Side-chain changes in a minibinder against a DUF2384 domain-containing protein

The target is a DUF2384 domain-containing protein from Pseudoalteromonas.

Target sequence: MTRSNVNLESTESALVALKAFFSIMTQWRVSEEEQRILLGNPTNEVFETWKCGEATSLEKDVFMRISYVIGIYKNLMTLFPKQNQANEWLHKPNKAFDGSTALGLMLLGQTVHLREVRRYLDAQL

Starting minibinder: MSRRKMTKEERKELKEAMLELAAIMAPTFAKKFGISEEEAYLVLAATYELEFEELMEEEEEEQ

All structures and binding outcomes here are computational predictions, and none has been measured experimentally.

Round 1 introduces F33→P + E49→D into the starting design, the first parent, and predicted binding is greatly reduced. The variant has no reliable bound structure. In the parent, F33 on the binder's first helix rests against target residues A20, S23, I24 and Y73, while E49 on the second helix only grazes the target. Proline removes a large hydrophobic side chain and disrupts helices, making it the likelier cause, although the mutations are not tested separately.

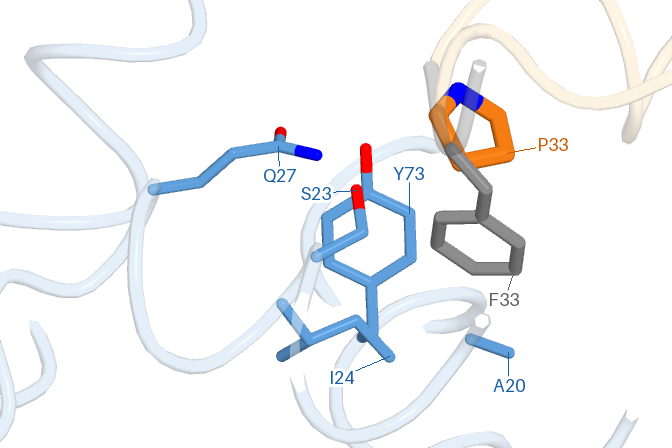
F33→P beside target residues A20, S23, I24, Q27 and Y73, with the old side chain gray, the new one orange and the target's residues blue. In every panel, a dashed line is a polar contact in that particular model; the text goes by what most predictions agree on, which may be fewer bonds.

With F29→E + L44→F in round 2, the modelled interaction gets much weaker, and no convincing complex forms. The binder's F29 lies against the target's Y73, K74 and M77, whereas L44 only brushes the target's I70. Placing a carboxylate on this largely nonpolar surface is probably costly, though the bulkier F44 may contribute.

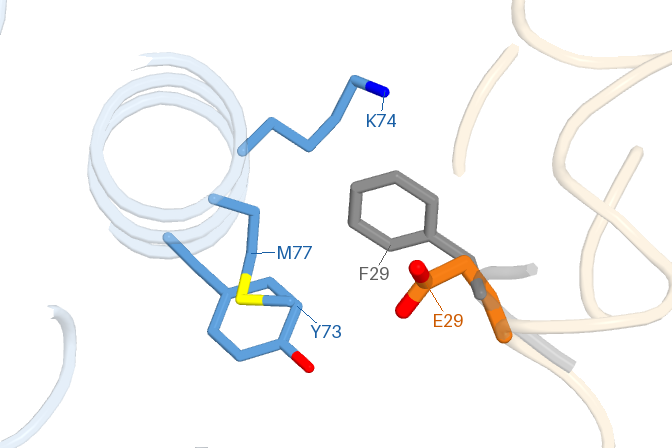
F29→E with target residues Y73, K74 and M77.

Round 3 tests E39→Q alone, and predicted binding is essentially unchanged, so the parent stays. Glutamine keeps the contact with the target's V16 but gives up the salt bridge to its K19. Binder residues L42 and L50 also lose contact with the target's E12 and L8, respectively. The salt bridge appears dispensable when a similarly shaped polar residue takes over.

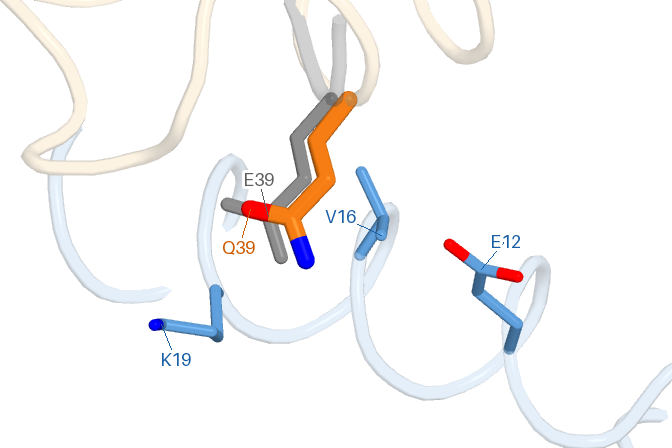
E39→Q with target residues E12, V16 and K19.

In round 4, E49→F + E54→Q is expected to reduce affinity. The parent's E54, on the second helix, hydrogen-bonds to the target's Y68 and forms a salt bridge with its R118. Q54 does neither and simply leans on the target's R115. F49 finds no stable partner, and the binder's A46 leaves the target's V6. Unlike the charge at position 39, the charge at 54 may matter, but the accompanying mutation leaves this uncertain.

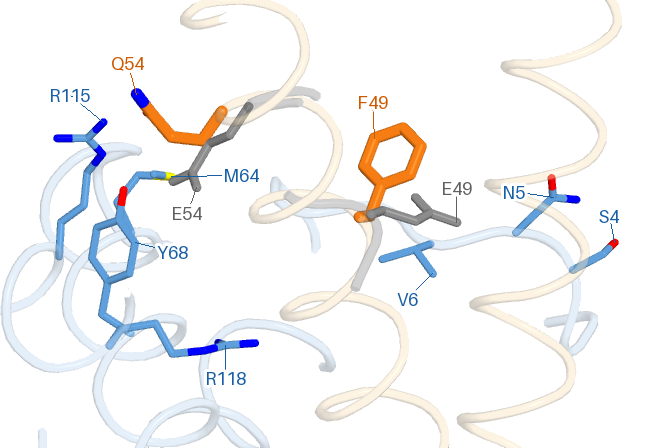
E49→F + E54→Q with target residues including N5, V6, Y68, R115 and R118.

Round 5 combines F33→Y + E39→F, and predicted binding is sharply reduced, with no dependable placement of the binder. Tyrosine adds a hydroxyl that may not fit or find a partner among the target's A20, I24 and Y73. Phenylalanine puts a bulky ring where glutamate paired with the target's K19. Either could be responsible.

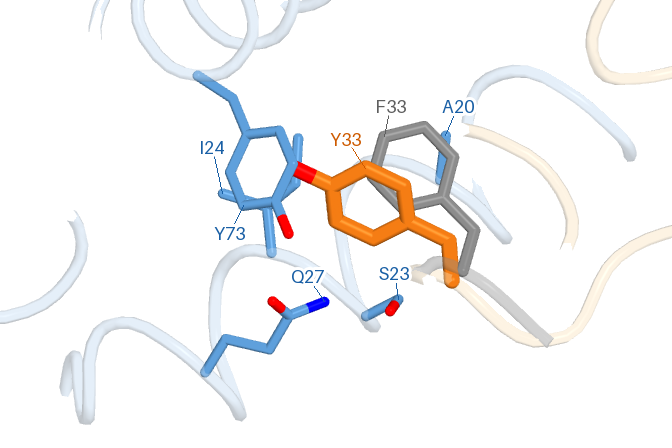
F33→Y laid onto the parent's pose, with target residues A20, S23, I24, Q27 and Y73.

The single mutation of round 6, A46→D, makes the modelled interaction far weaker and leaves the binding mode unresolved. The small A46 on the binder's second helix sits against V6 in a target loop. Aspartate is larger, expensive to strip of water and less favorable in a helix, any of which could make it a poor fit here.

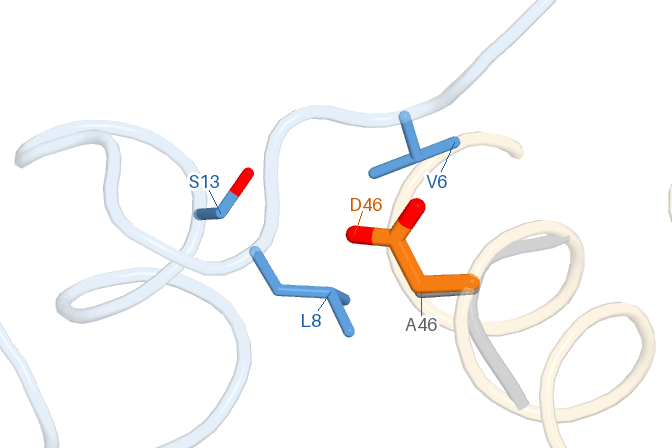
A46→D laid onto the parent's pose, with target residues V6, L8 and S13.

Round 7 makes L50→I, which is expected to enhance affinity, and this variant becomes the parent. On the second helix, leucine touches the target's L8, F63 and M64. Isoleucine keeps only M64, while the binder's E51 gains a salt bridge to the target's K74. The reduced packing does not explain the improvement, but branching closer to the backbone may let the helix settle differently.

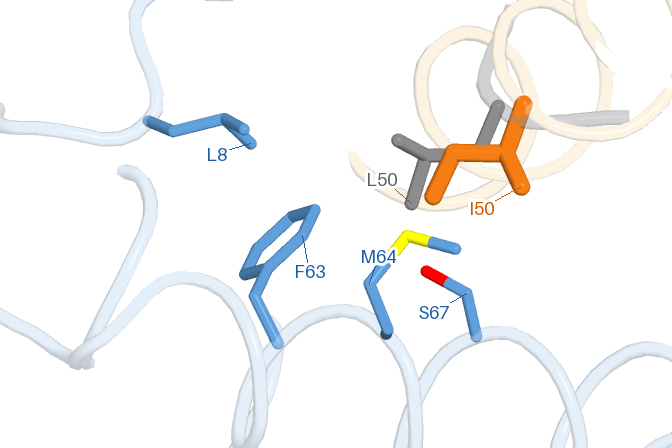
L50→I with target residues L8, F63, M64 and S67.

For Y48→L + E49→D in round 8, predicted binding is greatly reduced, and the model cannot settle on a complex. The binder's Y48 lies against the target's K74, and leucine may not replace that broad aromatic surface. E49 hardly reaches the target's S4 and V6, but aspartate could destabilize the binder's helix. D49 also appears in round 1, so it remains a suspect in both losses.

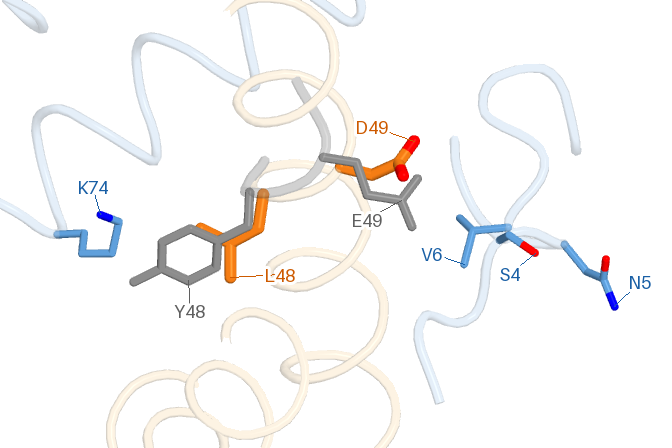
Y48→L + E49→D with target residues S4, N5, V6 and K74.

Round 9 brings F33→L + L42→M, and the modelled interaction gets much stronger, so both mutations are carried forward. L33 retains phenylalanine's contacts with the target's A20, S23, I24 and Y73, and takes over from the binder's K32 in making a backbone hydrogen bond to S23. On the second helix, M42 reaches the target's V16 as well as E12. The binder's F29 and I50 gain contacts with the target's I70 and Y68, respectively, while its V43 leaves the target's A17. A smaller hydrophobe at 33 and a flexible one at 42 may seat the helices better, though their separate contributions are unknown.

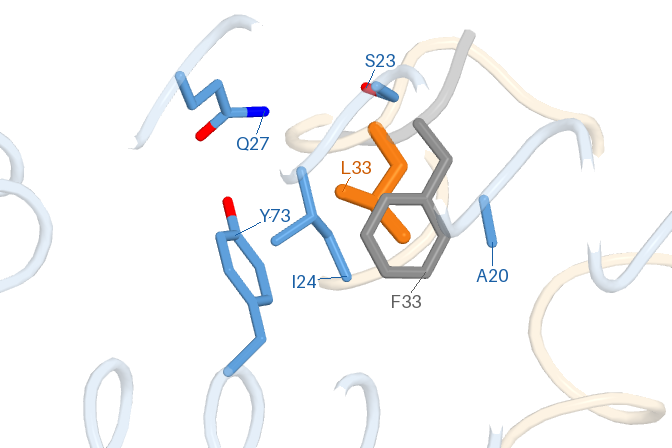
F33→L with target residues A20, S23, I24, Q27 and Y73.

Predicted binding is reduced in round 10, which tests T47→N + E51→W on the second helix. Where threonine makes only glancing contact, N47 hydrogen-bonds to the backbone of the target's S67 and touches its I70. W51 loses glutamate's salt bridge to the target's K74 and scarcely meets R118 or D122. The binder's I50 also trades the target's Y68 for F63. A large aromatic may be ill suited to these charged surroundings, and the new hydrogen bond does not rescue the pair.

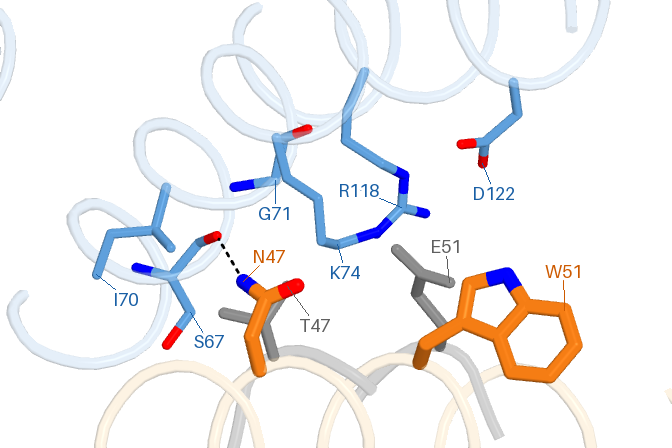
T47→N + E51→W with target residues S67, I70, G71, K74, R118 and D122.

In round 11, Y48→D + E51→Q, the modelled interaction gets weaker. D48 replaces tyrosine's packing against the target's K74 with a salt bridge. Q51 removes a negative charge near the target's D122, but loses its own bridge to K74 and most of its contact with R118. The binder's I50 again leaves the target's Y68. The new ion pair apparently cannot make up for these losses.

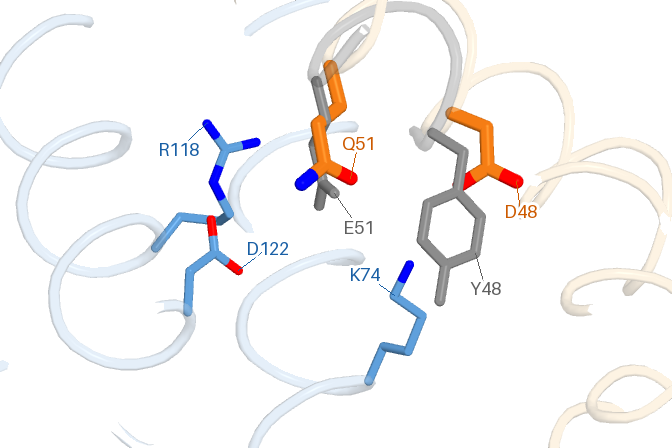
Y48→D + E51→Q with target residues K74, R118 and D122.

Round 12 shortens one side chain with E54→D, which is expected to reduce affinity substantially. In this parent, E54 hydrogen-bonds to the target's Y68, rests on R115 and forms salt bridges with R118 and R119. Aspartate keeps the bonds to Y68 and R118 but loses R115 and R119, while the binder's I50 picks up the target's S67. Since the charge is preserved, glutamate's reach seems to matter.

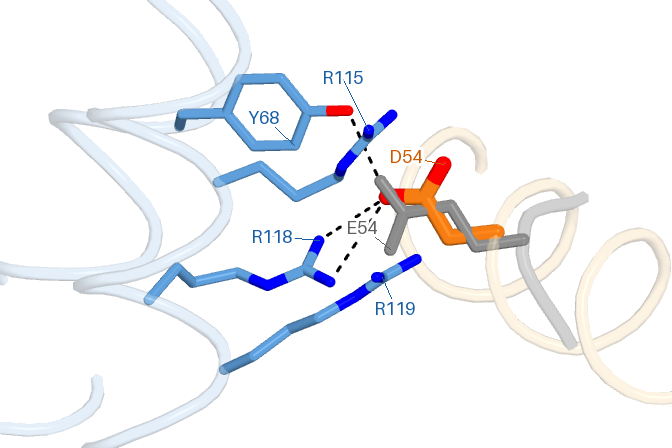
E54→D with target residues Y68, R115, R118 and R119.

After I35→E + E39→L in round 13, predicted binding is heavily reduced and no trustworthy pose remains. I35, in the loop between the binder's helices, lies against the target's K19, which also pairs with E39. Losing that salt bridge is tolerated in round 3, so the cause may be the missing hydrophobic contact at 35, a nonpolar residue at 39, or both.

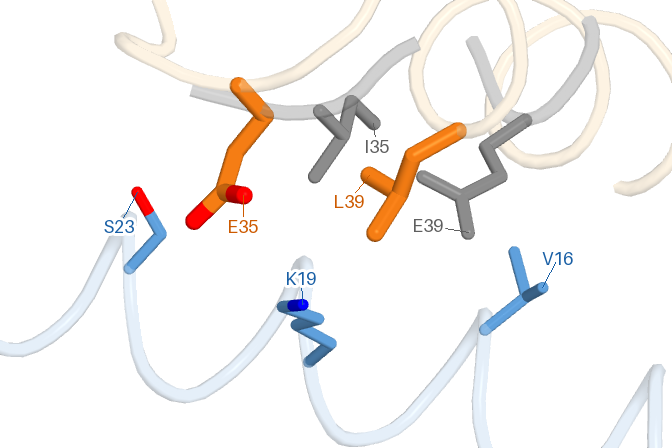
I35→E + E39→L with target residues V16, K19 and S23.

Round 14 restores the original residue with I50→L, and the modelled interaction gets weaker. Isoleucine touches the target's M64 and Y68, whereas leucine holds only Y68. This agrees with round 7: the preference for isoleucine appears in different backgrounds and, as the residues are isomers, probably reflects shape.

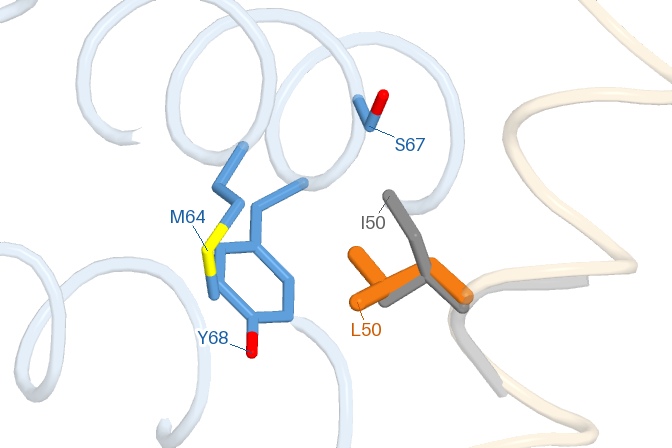
I50→L with target residues M64, S67 and Y68.

The pair in round 15, E39→R + I50→V, is expected to reduce affinity severely and yields no credible complex. Arginine brings a positive charge next to the target's K19. Valine retains isoleucine's branching but may be too short to span the target's M64 and Y68. The effects cannot be separated.

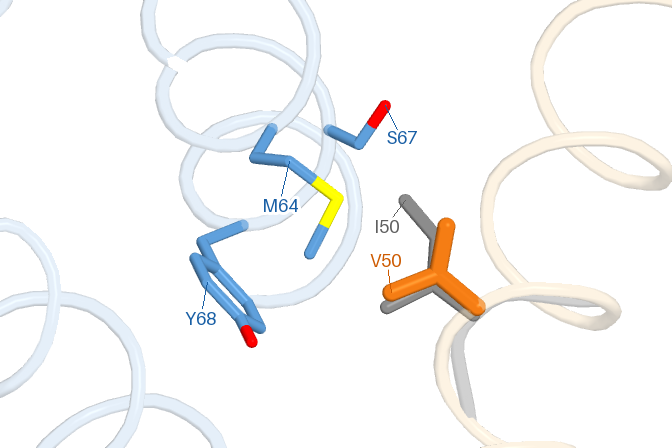
I50→V laid onto the parent's pose, with target residues M64, S67 and Y68.

Round 16 tests L44→K + E51→K, and the modelled interaction gets far weaker, with the binder's position left uncertain. In the parent, L44 on the second helix rests against the target's K74, and E51 forms a salt bridge with the same residue. The lysines remove both interactions and could repel K74, although this round cannot show which matters more.

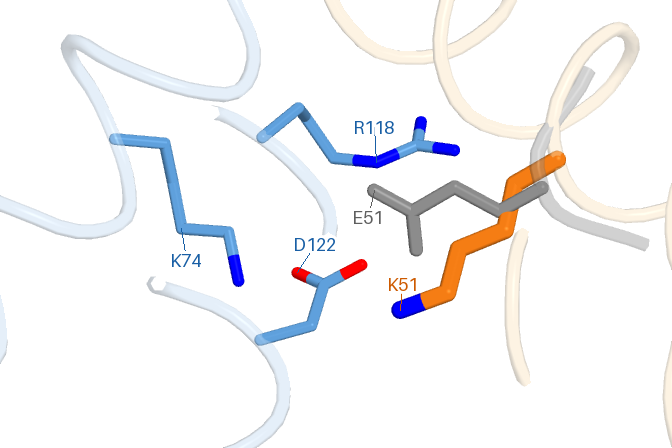
E51→K with target residues K74, R118 and D122.

With E54→G in round 17, predicted binding is greatly reduced. Glycine keeps none of glutamate's interactions with the target's Y68, R115, R118 and R119. The binder's A46 and I50 also lose the target's F63 and Y68, respectively. Together with the glutamine and aspartate variants, this suggests that E54 anchors this part of the helix, which glycine may also make more flexible.

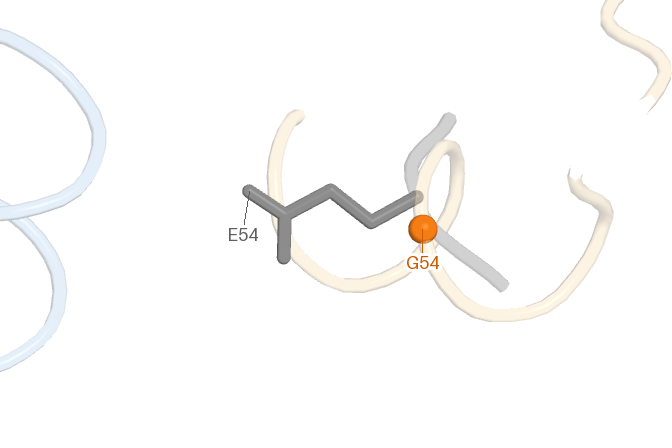
E54→G with the old binder laid onto the new pose and no target residue near enough to be drawn.

Round 18 pairs T47→A + E51→K, and predicted binding is improved, so both mutations are kept. A47 sits against the target's I70, which threonine only skims. E51 lies close to the like-charged D122 of the target, whereas K51 forms a salt bridge with D122 and keeps the packing on R118, at the cost of the bridge to K74. The binder's M42 also reaches the target's V6. Turning repulsion into attraction plausibly helps, but neither mutation is tested alone. Since K51 is accommodated here, the loss in round 16 probably involves K44, alone or together with K51.

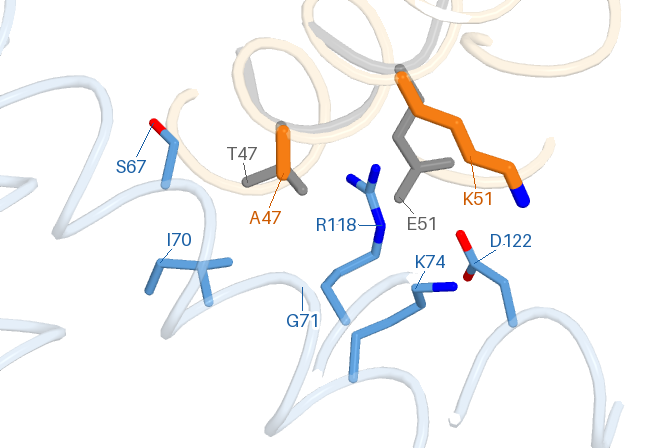
T47→A + E51→K with target residues S67, I70, G71, K74, R118 and D122.

The best design overall carries F33→L + L42→M + T47→A + L50→I + E51→K. Its interface is modelled with confidence, and its predicted binding is greatly improved over the start.

Final minibinder: MSRRKMTKEERKELKEAMLELAAIMAPTFAKKLGISEEEAYMVLAAAYEIKFEELMEEEEEEQ

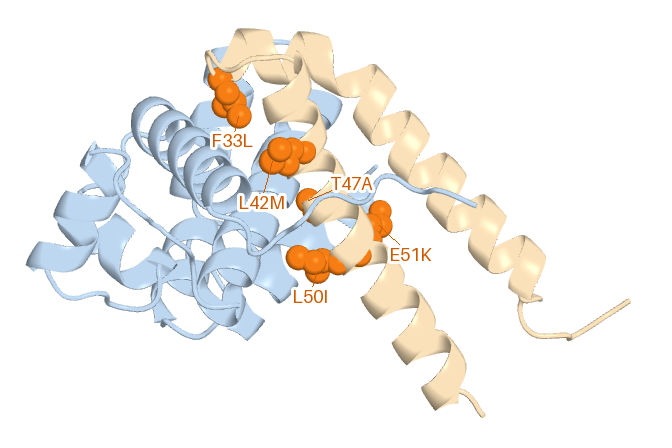
The final complex, with the target pale blue, the binder pale orange and the side chains that differ from the start as orange spheres.

Against this target, the predictions favor a well-fitted hydrophobic face with a few precisely placed charges. On the binder's first helix, they favor an aromatic at 29 against the target's I70, Y73, K74 and M77, and leucine at 33 against its A20, S23, I24 and Y73. On the second, they favor a flexible hydrophobe at 42 near the target's V6 and V16, alanines at 46 and 47, and isoleucine at 50 against its M64 and Y68. Binder residues I35, L44 and Y48 seem worth keeping for their packing on the target's K19 and K74. Of these preferences, only those at 46 and 50 rest on single mutations.

Among the charges, the clearest predicted need is glutamate at binder position 54, long enough to engage the target's Y68, R118 and R119 together. Lysine at 51, alongside A47, suits the target's D122, while position 39 accepts glutamate or glutamine. The predictions argue against aspartate at 46 and any shortening at 54. Less certainly, they disfavor charges in place of the packing residues at 29, 35, 44 and 48, proline or tyrosine at 33, hydrophobic or positive residues at 39, aspartate at 49 and tryptophan at 51.